# A helical minibinder against a Kocuria DUF3263 protein

The starting design was an 84-residue minibinder whose second and third helices lay against the target, a DUF3263 domain-containing protein from Kocuria.

Starting design: SPREELIESIFEEVKAIALKIAEEEKKKFAATGKSGKKARKELASTIMNKVFERMLPPVIAFEVNDEEVKYLADRIEKVVKEAL

Target: MPEEAVPGQDVPGQDVPGQDVPGEEPPAGGLDETDRRILAIENMQWKYQGAKEMEIRRRLGLSPTRYYQRLNVLIDTRAALEHDPMLVDRLRRQRGDLT

The predicted pose of the binder on its target:
């Protein structure tokens, strides 16, 4: 059963501290914290696009434009695919409607 | 508690804004002639999206945490739906 997301809604299993410093160097062979948070946000069900955009700004300090630009690059990486293959497959298919 | 009072004051500020936005959007909606459940959900979404834009400044300024944001959002959604 999909869970509707509202501002401030936690996804079960997400326990990363509220670290949102831009430019963080990624771990070797893995995702940096910002990229992990982007994937976590994409795993939520958002009832209102405005709520998603508010949380993107609050949690990450990114504009929606920069968020989606970064998301588009992120889902083409092996690190993202290894981290959450079902999410990445879904996002690639959704993007594929544009090609 | 002082924290609960702060969150309530943010709620009251955003509520006043949400009701003003709701009245403005209801007038635009009435002018379209649209009706039905789907159209009213679209109206509610339009209102909520604008309200979240206005909620962000105090949420950032007072470092409102995840639980408090959810609390505010849920209460504001109820206000908007009752205003429709």
């Amino acid at each position: 059963m999909p869970e509707e997301a509202v501002p401030g809604q936690d996804v079960p299993g997400q326990d990363v501290p509220g670290q949102d410093v831009p430019g963080e160097e990624p771990p070797a062979g893995g995702l940096d914290e910002t990229d992990r948070r982007i994937l976590a946000i994409e795993n939520m069900q958002w009832k209102y696009q405005g709520a998603k955009e508010m949380e993107i700004r609050r949690r990450l300090g990114l504009s929606p434009t920069r968020y989606y630009q970064r998301l588009n690059v992120l889902i083409d990486t092996r690190a993202a695919l290894e981290h959450d293959p079902m999410l990445v497959d879904r996002l690639r298919r959704q993007r594929g409607d544009l090609t | 508690s002082p924290r609960e009072e702060l969150i309530e004051s943010i709620f009251e500020e955003v509520k006043a804004i949400a009701l003003k936005i709701a009245e403005e959007e209801k007038k635009k909606f009435a002018a379209t002639g649209k009706s039905g459940k789907k159209a009213r959900k679209e109206l509610a979404s339009t209102i909520m999206n604008k309200v979240f834009e206005r909620m962000l400044p105090p949420v950032i300024a007072f470092e409102v945490n995840d639980e408090e944001v959810k609390y505010l959002a849920d209460r504001i959604e109820k206000v908007v739906k009752e205003a429709l």

All structures and effects on binding were computed, so they are plausible estimates and not measurements.

On binder helix 2, S45 and M48 rested on target Y48, N49 hydrogen-bonded to the backbone of target G50, and F52 covered target Y48, G50, A51 and M54. Binder M55, L56, V59 and I60 continued along target M54, R57 and R58. On binder helix 3, D66 and E77 formed salt bridges with target R58 and K47, respectively. Each variant was made from, and compared with, the best design so far, called the parent sequence.

## Helix 2 and the adjoining loop

F52M+V64E+N65W+E77Q was predicted to render the binder far less potent than the parent sequence. No reliable arrangement of the complex emerged. Losing the binder's broad F52 ring and the charge of E77 may have contributed, although neither effect could be separated from the loop swaps.

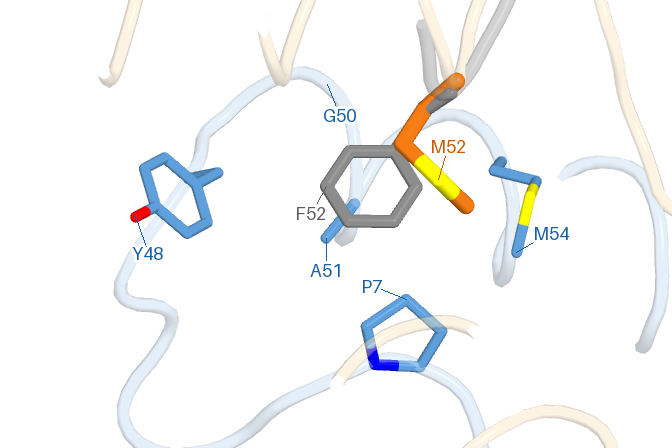
F52M overlaid on the parent pose near target Y48, G50, A51 and M54, with the old side chain gray, the new one orange and target residues blue. In every panel, a dashed line is a polar contact in that particular model; a bond that most other predictions lack is treated as absent in the text.

L6V+A44M+I60R rendered the binder more potent in the prediction, and all three swaps were carried forward. Binder I60 had leaned on target R58, whereas R60 hydrogen-bonded to the backbone of target R57 in a shifted pose. Binder position 6 stayed outside the interface and position 44 still only grazed target Y48, but no swap could be credited individually.

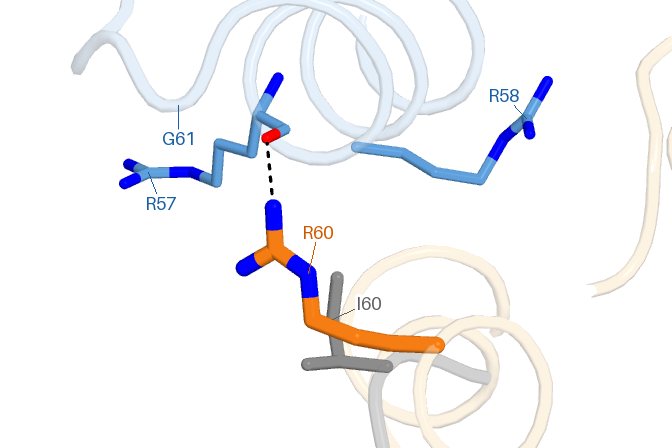
I60R beside target R57, R58 and G61.

When V64A was applied, modelled binding strengthened, and this variant became the parent sequence. Both residues hydrogen-bonded to target R58 through their backbone, so the contacts did not explain the gain. The pose shifted, perhaps because a smaller, unbranched side chain let the loop settle differently.

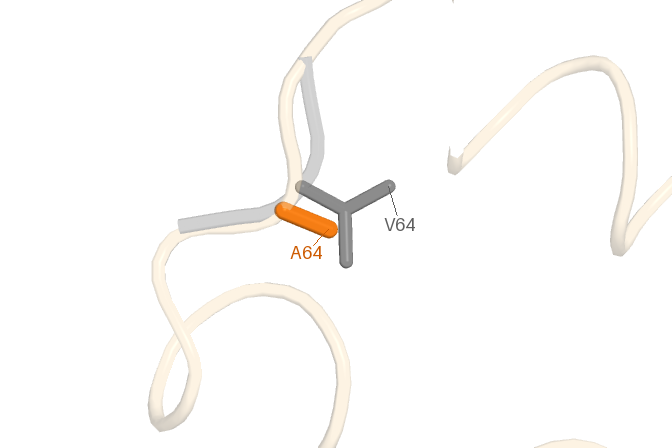
V64A, with no target residue near enough to be drawn.

With M44I+A64L+N65H in place, predicted binding fell. Binder I44 and S45 settled against target Y48, but L64 lost the backbone hydrogen bond to target R58, and H65 gave up a faint contact with that arginine. The loosened loop may have outweighed the added packing.

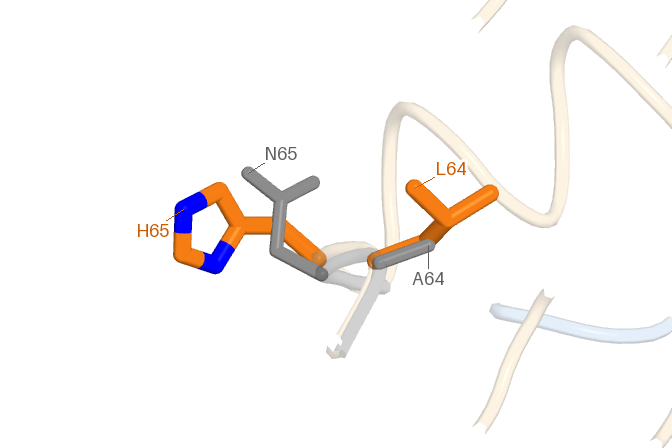
A64L+N65H, with the old binder overlaid on the new pose and no target residue within drawing range.

## Helix 3 and the central hydrophobic patch

E82S amounted to a neutral change in predicted binding and was not retained. Although the pose moved, neither glutamate nor serine held a lasting contact with the target, consistent with a position outside the interface.

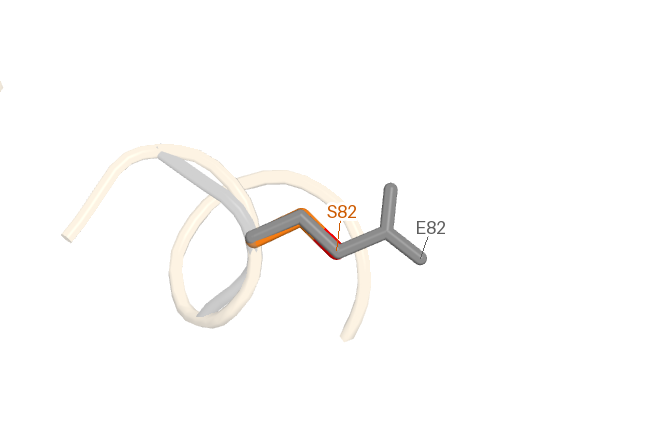
E82S, with the old binder overlaid on the new pose and no target residue close enough to show.

N49L+M55F+D66Y was expected to leave the binder much less potent than the parent sequence, and its placement became uncertain. Leucine could not reproduce the side-chain hydrogen bond to target G50, nor tyrosine the salt bridges that binder D66 now made with target R58 and R59. Phenylalanine also added bulk where methionine had met target M54. Any of these could have mattered.

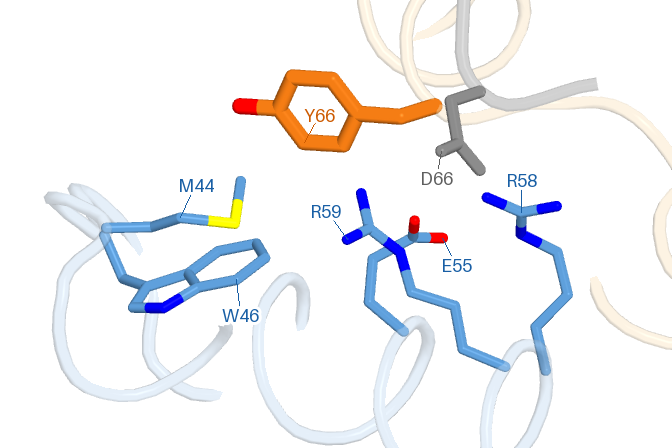
D66Y overlaid on the parent pose near target E55, R58 and R59.

N49D+L56F+N65Q+E77M made the modelled binder far less potent, with no dependable bound position. Aspartate lacked the amide that could donate a hydrogen bond to target G50, and methionine lacked the charge to pair with target K47. Phenylalanine may also have crowded target M54, R57 and R58, where leucine had fitted.

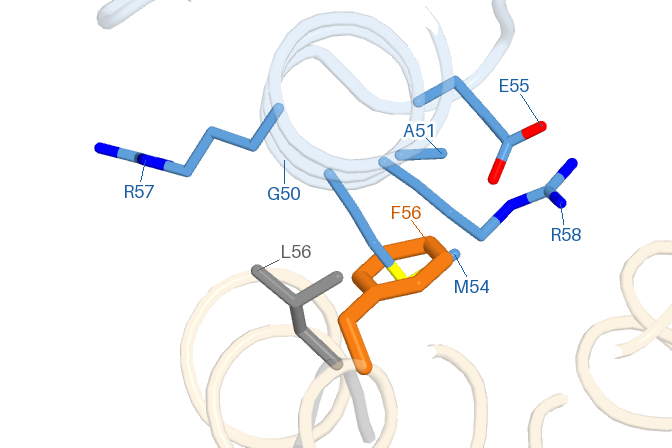
L56F overlaid on the parent pose near target M54, R57 and R58.

When A73S was applied, computed binding persisted essentially unchanged, and the parent sequence was kept. Serine brushed target M54, whereas alanine had made no consistent contact. Meanwhile binder D66 lost its salt bridge to target R59, suggesting that this particular pairing was dispensable.

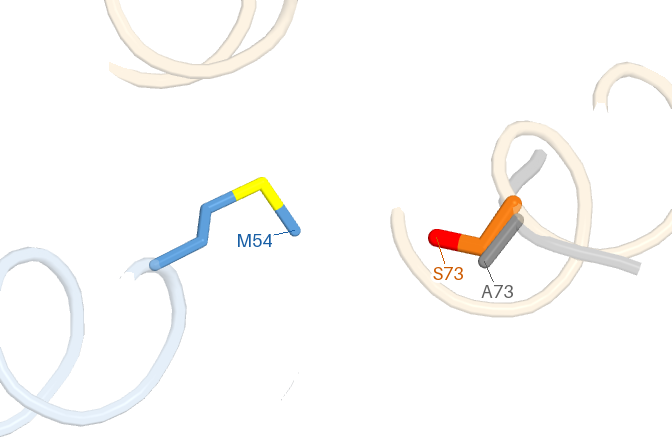
A73S beside target M54.

With S45A+M48I+F52L+R60H in place, predicted binding fell sharply, and the binder could not be placed with confidence. The first three swaps reshaped the surface facing target Y48, while histidine shortened the side chain that had reached the backbone of target R57. Both regions may have suffered.

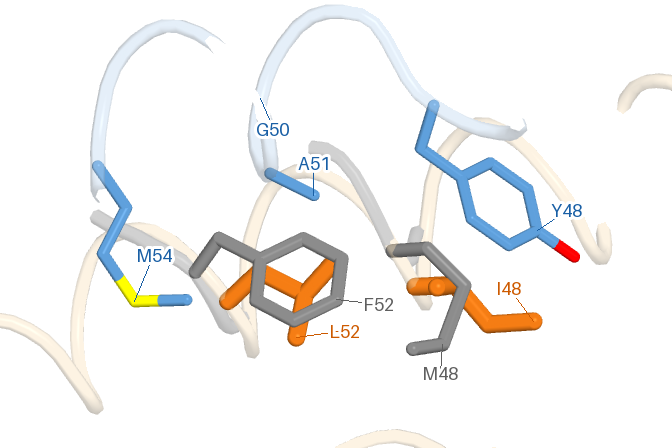
M48I+F52L near target Y48, G50, A51 and M54.

L56M alone was a major predicted setback, leaving no well-defined complex. Leucine had nestled against target M54, R57 and R58. Methionine is also hydrophobic but is longer and more flexible, so shape probably mattered more here than hydrophobicity.

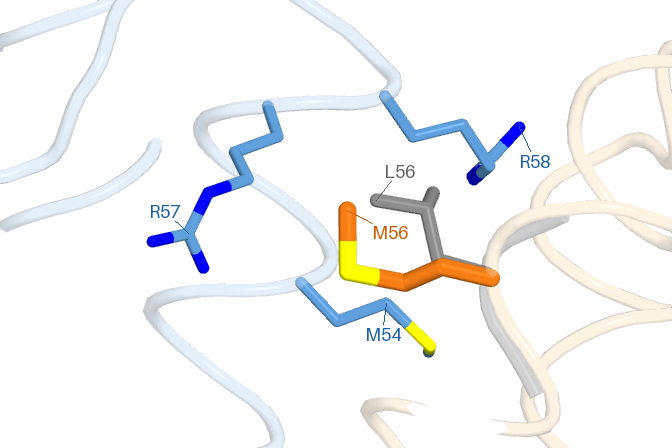
L56M overlaid on the parent pose beside target M54, R57 and R58.

F52L by itself was predicted to make the binder less potent than the parent sequence. In a shifted pose, leucine retained contact with target G50 and A51 but lost target Y48 and M54. The flat ring apparently lay across the two small residues and reached their larger neighbours, a span that leucine could not cover.

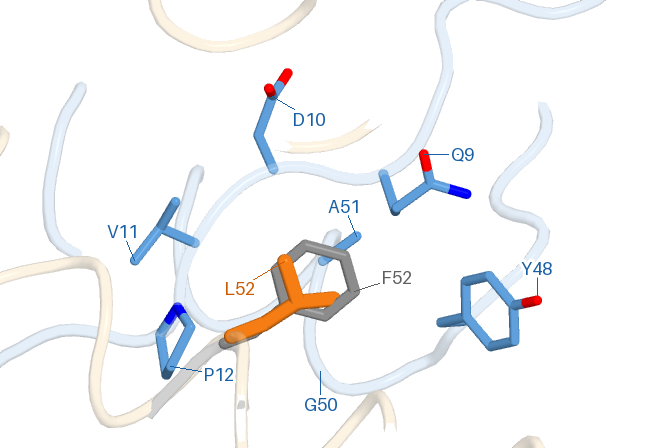
F52L near target Y48, G50 and A51, with the old binder overlaid on the new pose.

## The charged flanks

L56V+R60K+E77D rendered the binder far less potent in the computed complex. The pose shifted, binder V56 kept only target M54 among leucine's partners, and binder K60 lost the hydrogen bond to target R57. Binder D77 preserved the contacts with target K47 and Y48, and binder M44 gained packing on that tyrosine, so the damage more likely arose near the target's arginines.

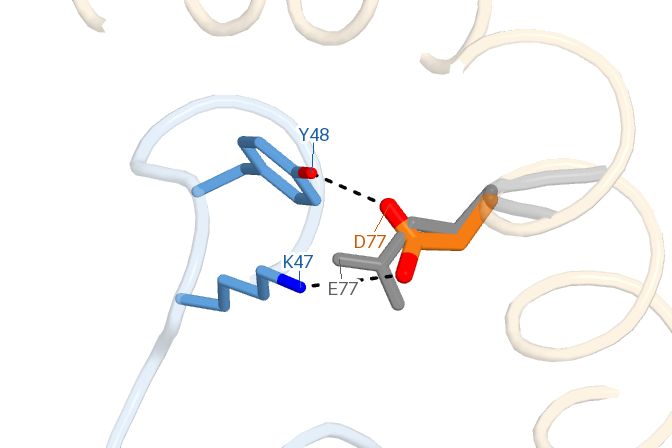
E77D beside target K47 and Y48, with the old binder overlaid on the new pose.

When D66F was applied, predicted binding weakened. The swap removed a negative charge close to target E55 but sacrificed the salt bridges with target R58 and R59. In the altered pose, the ring lay against target M44 and E55, and binder S45 against target Y48. This packing seemingly could not replace the charge pairing.

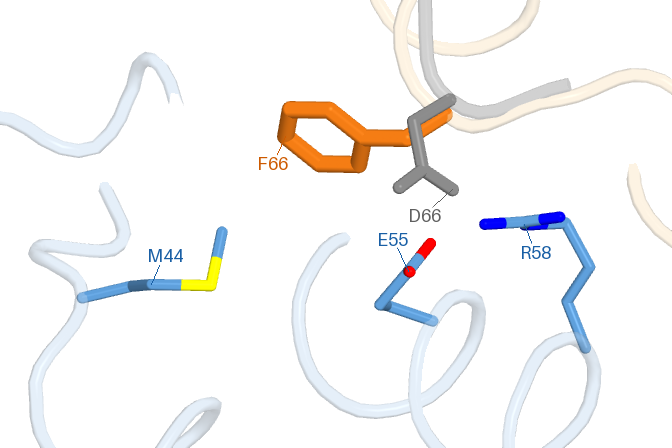
D66F near target M44, E55 and R58, with the old binder overlaid on the new pose.

F52E+L56M+N65H+E77I was a severe setback for modelled binding and gave no trustworthy pose. It included L56M, already damaging alone. Putting a charge on the target's central hydrophobic patch and removing the partner of target K47 may have compounded the loss.

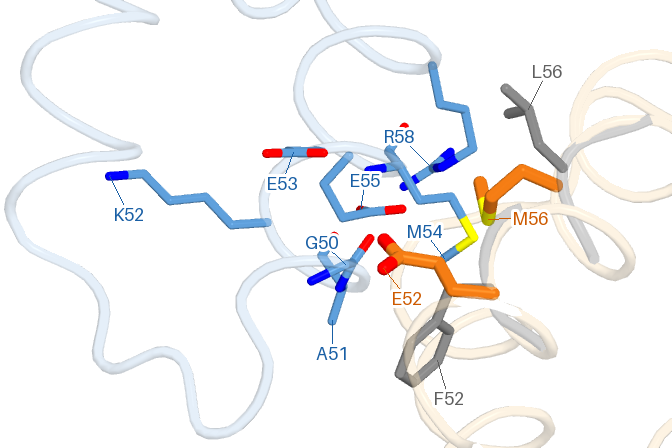
F52E+L56M overlaid on the parent pose near target G50, A51, M54 and R58.

L56F+R60E+D66E+E77Y likewise represented a large predicted loss, with no settled binding geometry. The swaps added bulk beside target M54, reversed the charge that had met the backbone of target R57, lengthened the acid facing target R58 and removed the one facing target K47. Their separate contributions were unresolved.

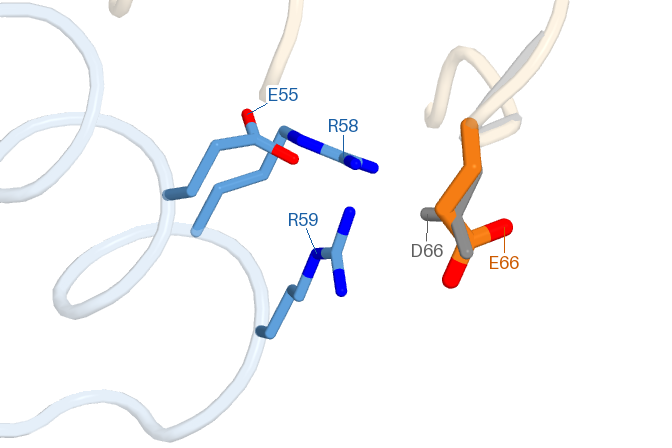
D66E overlaid on the parent pose beside target E55, R58 and R59.

## The surface from target Y48 to R58

L56G+P58Y+F62N+A73S was predicted to render the binder more potent than the parent sequence, which it replaced. Binder G56 only skimmed target M54, but binder V59 now rested on that methionine. Binder R60 traded its hydrogen bond for packing along target R57 and R58, and binder D66 lost its bridge to target R59.

Removing leucine may have let its neighbours approach, and replacing proline may have eased the helix, although binder Y58 and N62 made no lasting target contact. A73S, again grazing target M54, had been neutral alone. The gain could be assigned only to the combination.

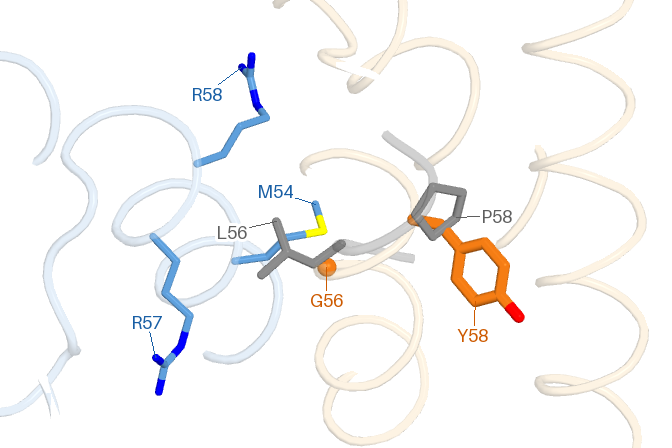
L56G+P58Y near target M54, R57 and R58.

F52L+G56F+E77A+K81G left the binder much less potent in the prediction, without a reliable docking position. It repeated the unfavourable F52L, returned bulk to the space beside target M54, and removed the carboxylate that had held target K47 and Y48. Any relief from deleting binder K81, a like charge near target K47, was apparently insufficient.

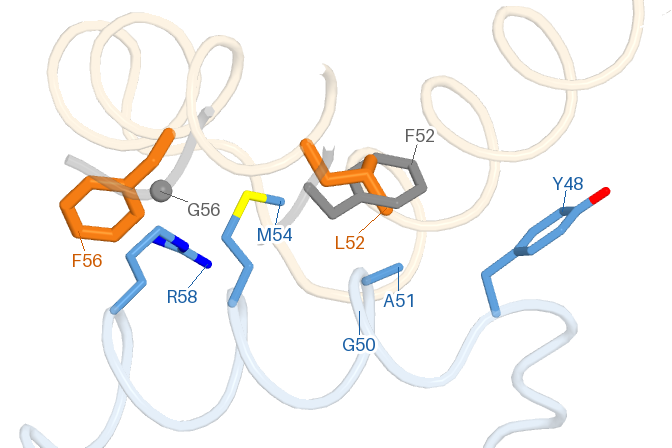
F52L+G56F near target Y48, G50, A51, M54 and R58.

When M48V+A64K+D66Y+V69Y was applied, computed binding weakened greatly and the binder moved to another surface. Binder V48 met target L98, binder Y66 met target P85 and M86, and binder Y69 also lay on target M86. Central contacts with target Y48, G50 and M54 were lost. A positive charge and two bulky rings may have made the site around target R58 untenable.

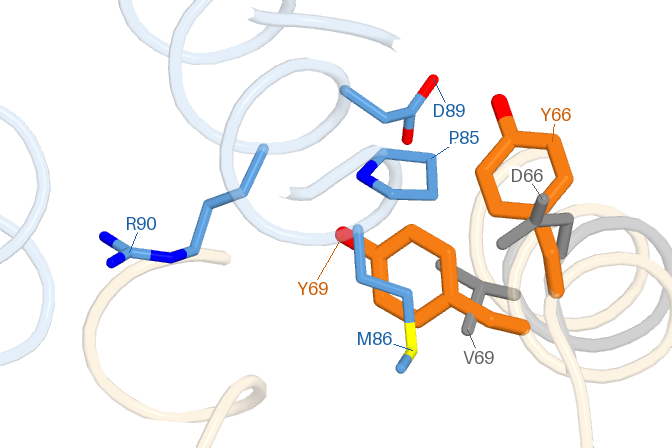
D66Y+V69Y near target P85 and M86, with the old binder overlaid on the new pose.

With F52L+A64V+D66Q+E77Q in place, expected binding dropped steeply, and no convincing complex formed. The variant undid the favourable V64A, removed the central ring and neutralized the acids paired with target R58 and K47. The loss was plausibly cumulative.

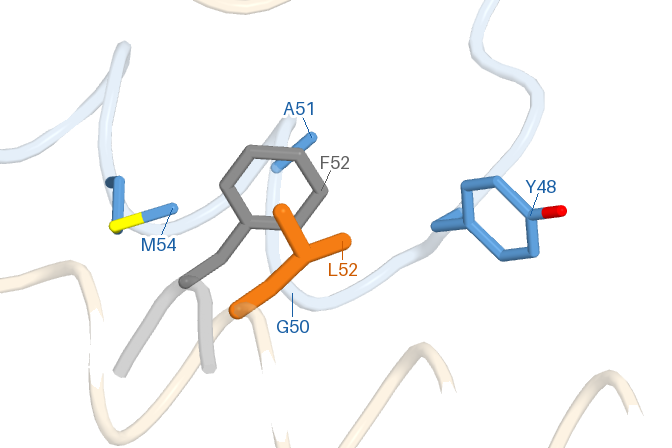
F52L beside target Y48, G50, A51 and M54.

## The interface as a whole

The best design carried L6V+A44M+L56G+P58Y+I60R+F62N+V64A+A73S. Its predicted binding was far better than that of the starting design, and its interface was modelled with confidence.

Final design: SPREEVIESIFEEVKAIALKIAEEEKKKFAATGKSGKKARKELMSTIMNKVFERMGPYVRANEANDEEVKYLSDRIEKVVKEAL

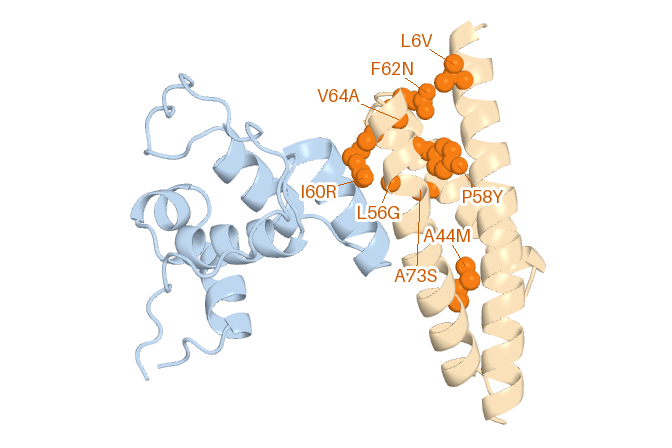
The final complex, with the target pale blue, the binder pale orange and side chains that differ from the start as orange spheres.

The predictions favoured a hydrophobic centre flanked by acids. At the centre, aromatic binder F52 spanned target Y48, G50, A51 and M54, supported by nonpolar binder M48, M55 and V59 and by the amide of binder N49, which bonded to the backbone of target Q49 and G50. On one flank, binder D66 paired with target R58, which also met binder V69. On the other, binder E77 engaged target K47 and Y48, although its contribution was never isolated.

Near target R57 and R58, the predictions preferred a small alanine at binder position 64 and, within combinations, arginine at 60 and glycine at 56. They disfavoured leucine at binder position 52, methionine at 56 and phenylalanine at 66, each as a single swap. Variants that put a ring at 56 or removed the acid at 77 also fared poorly, though always alongside other changes.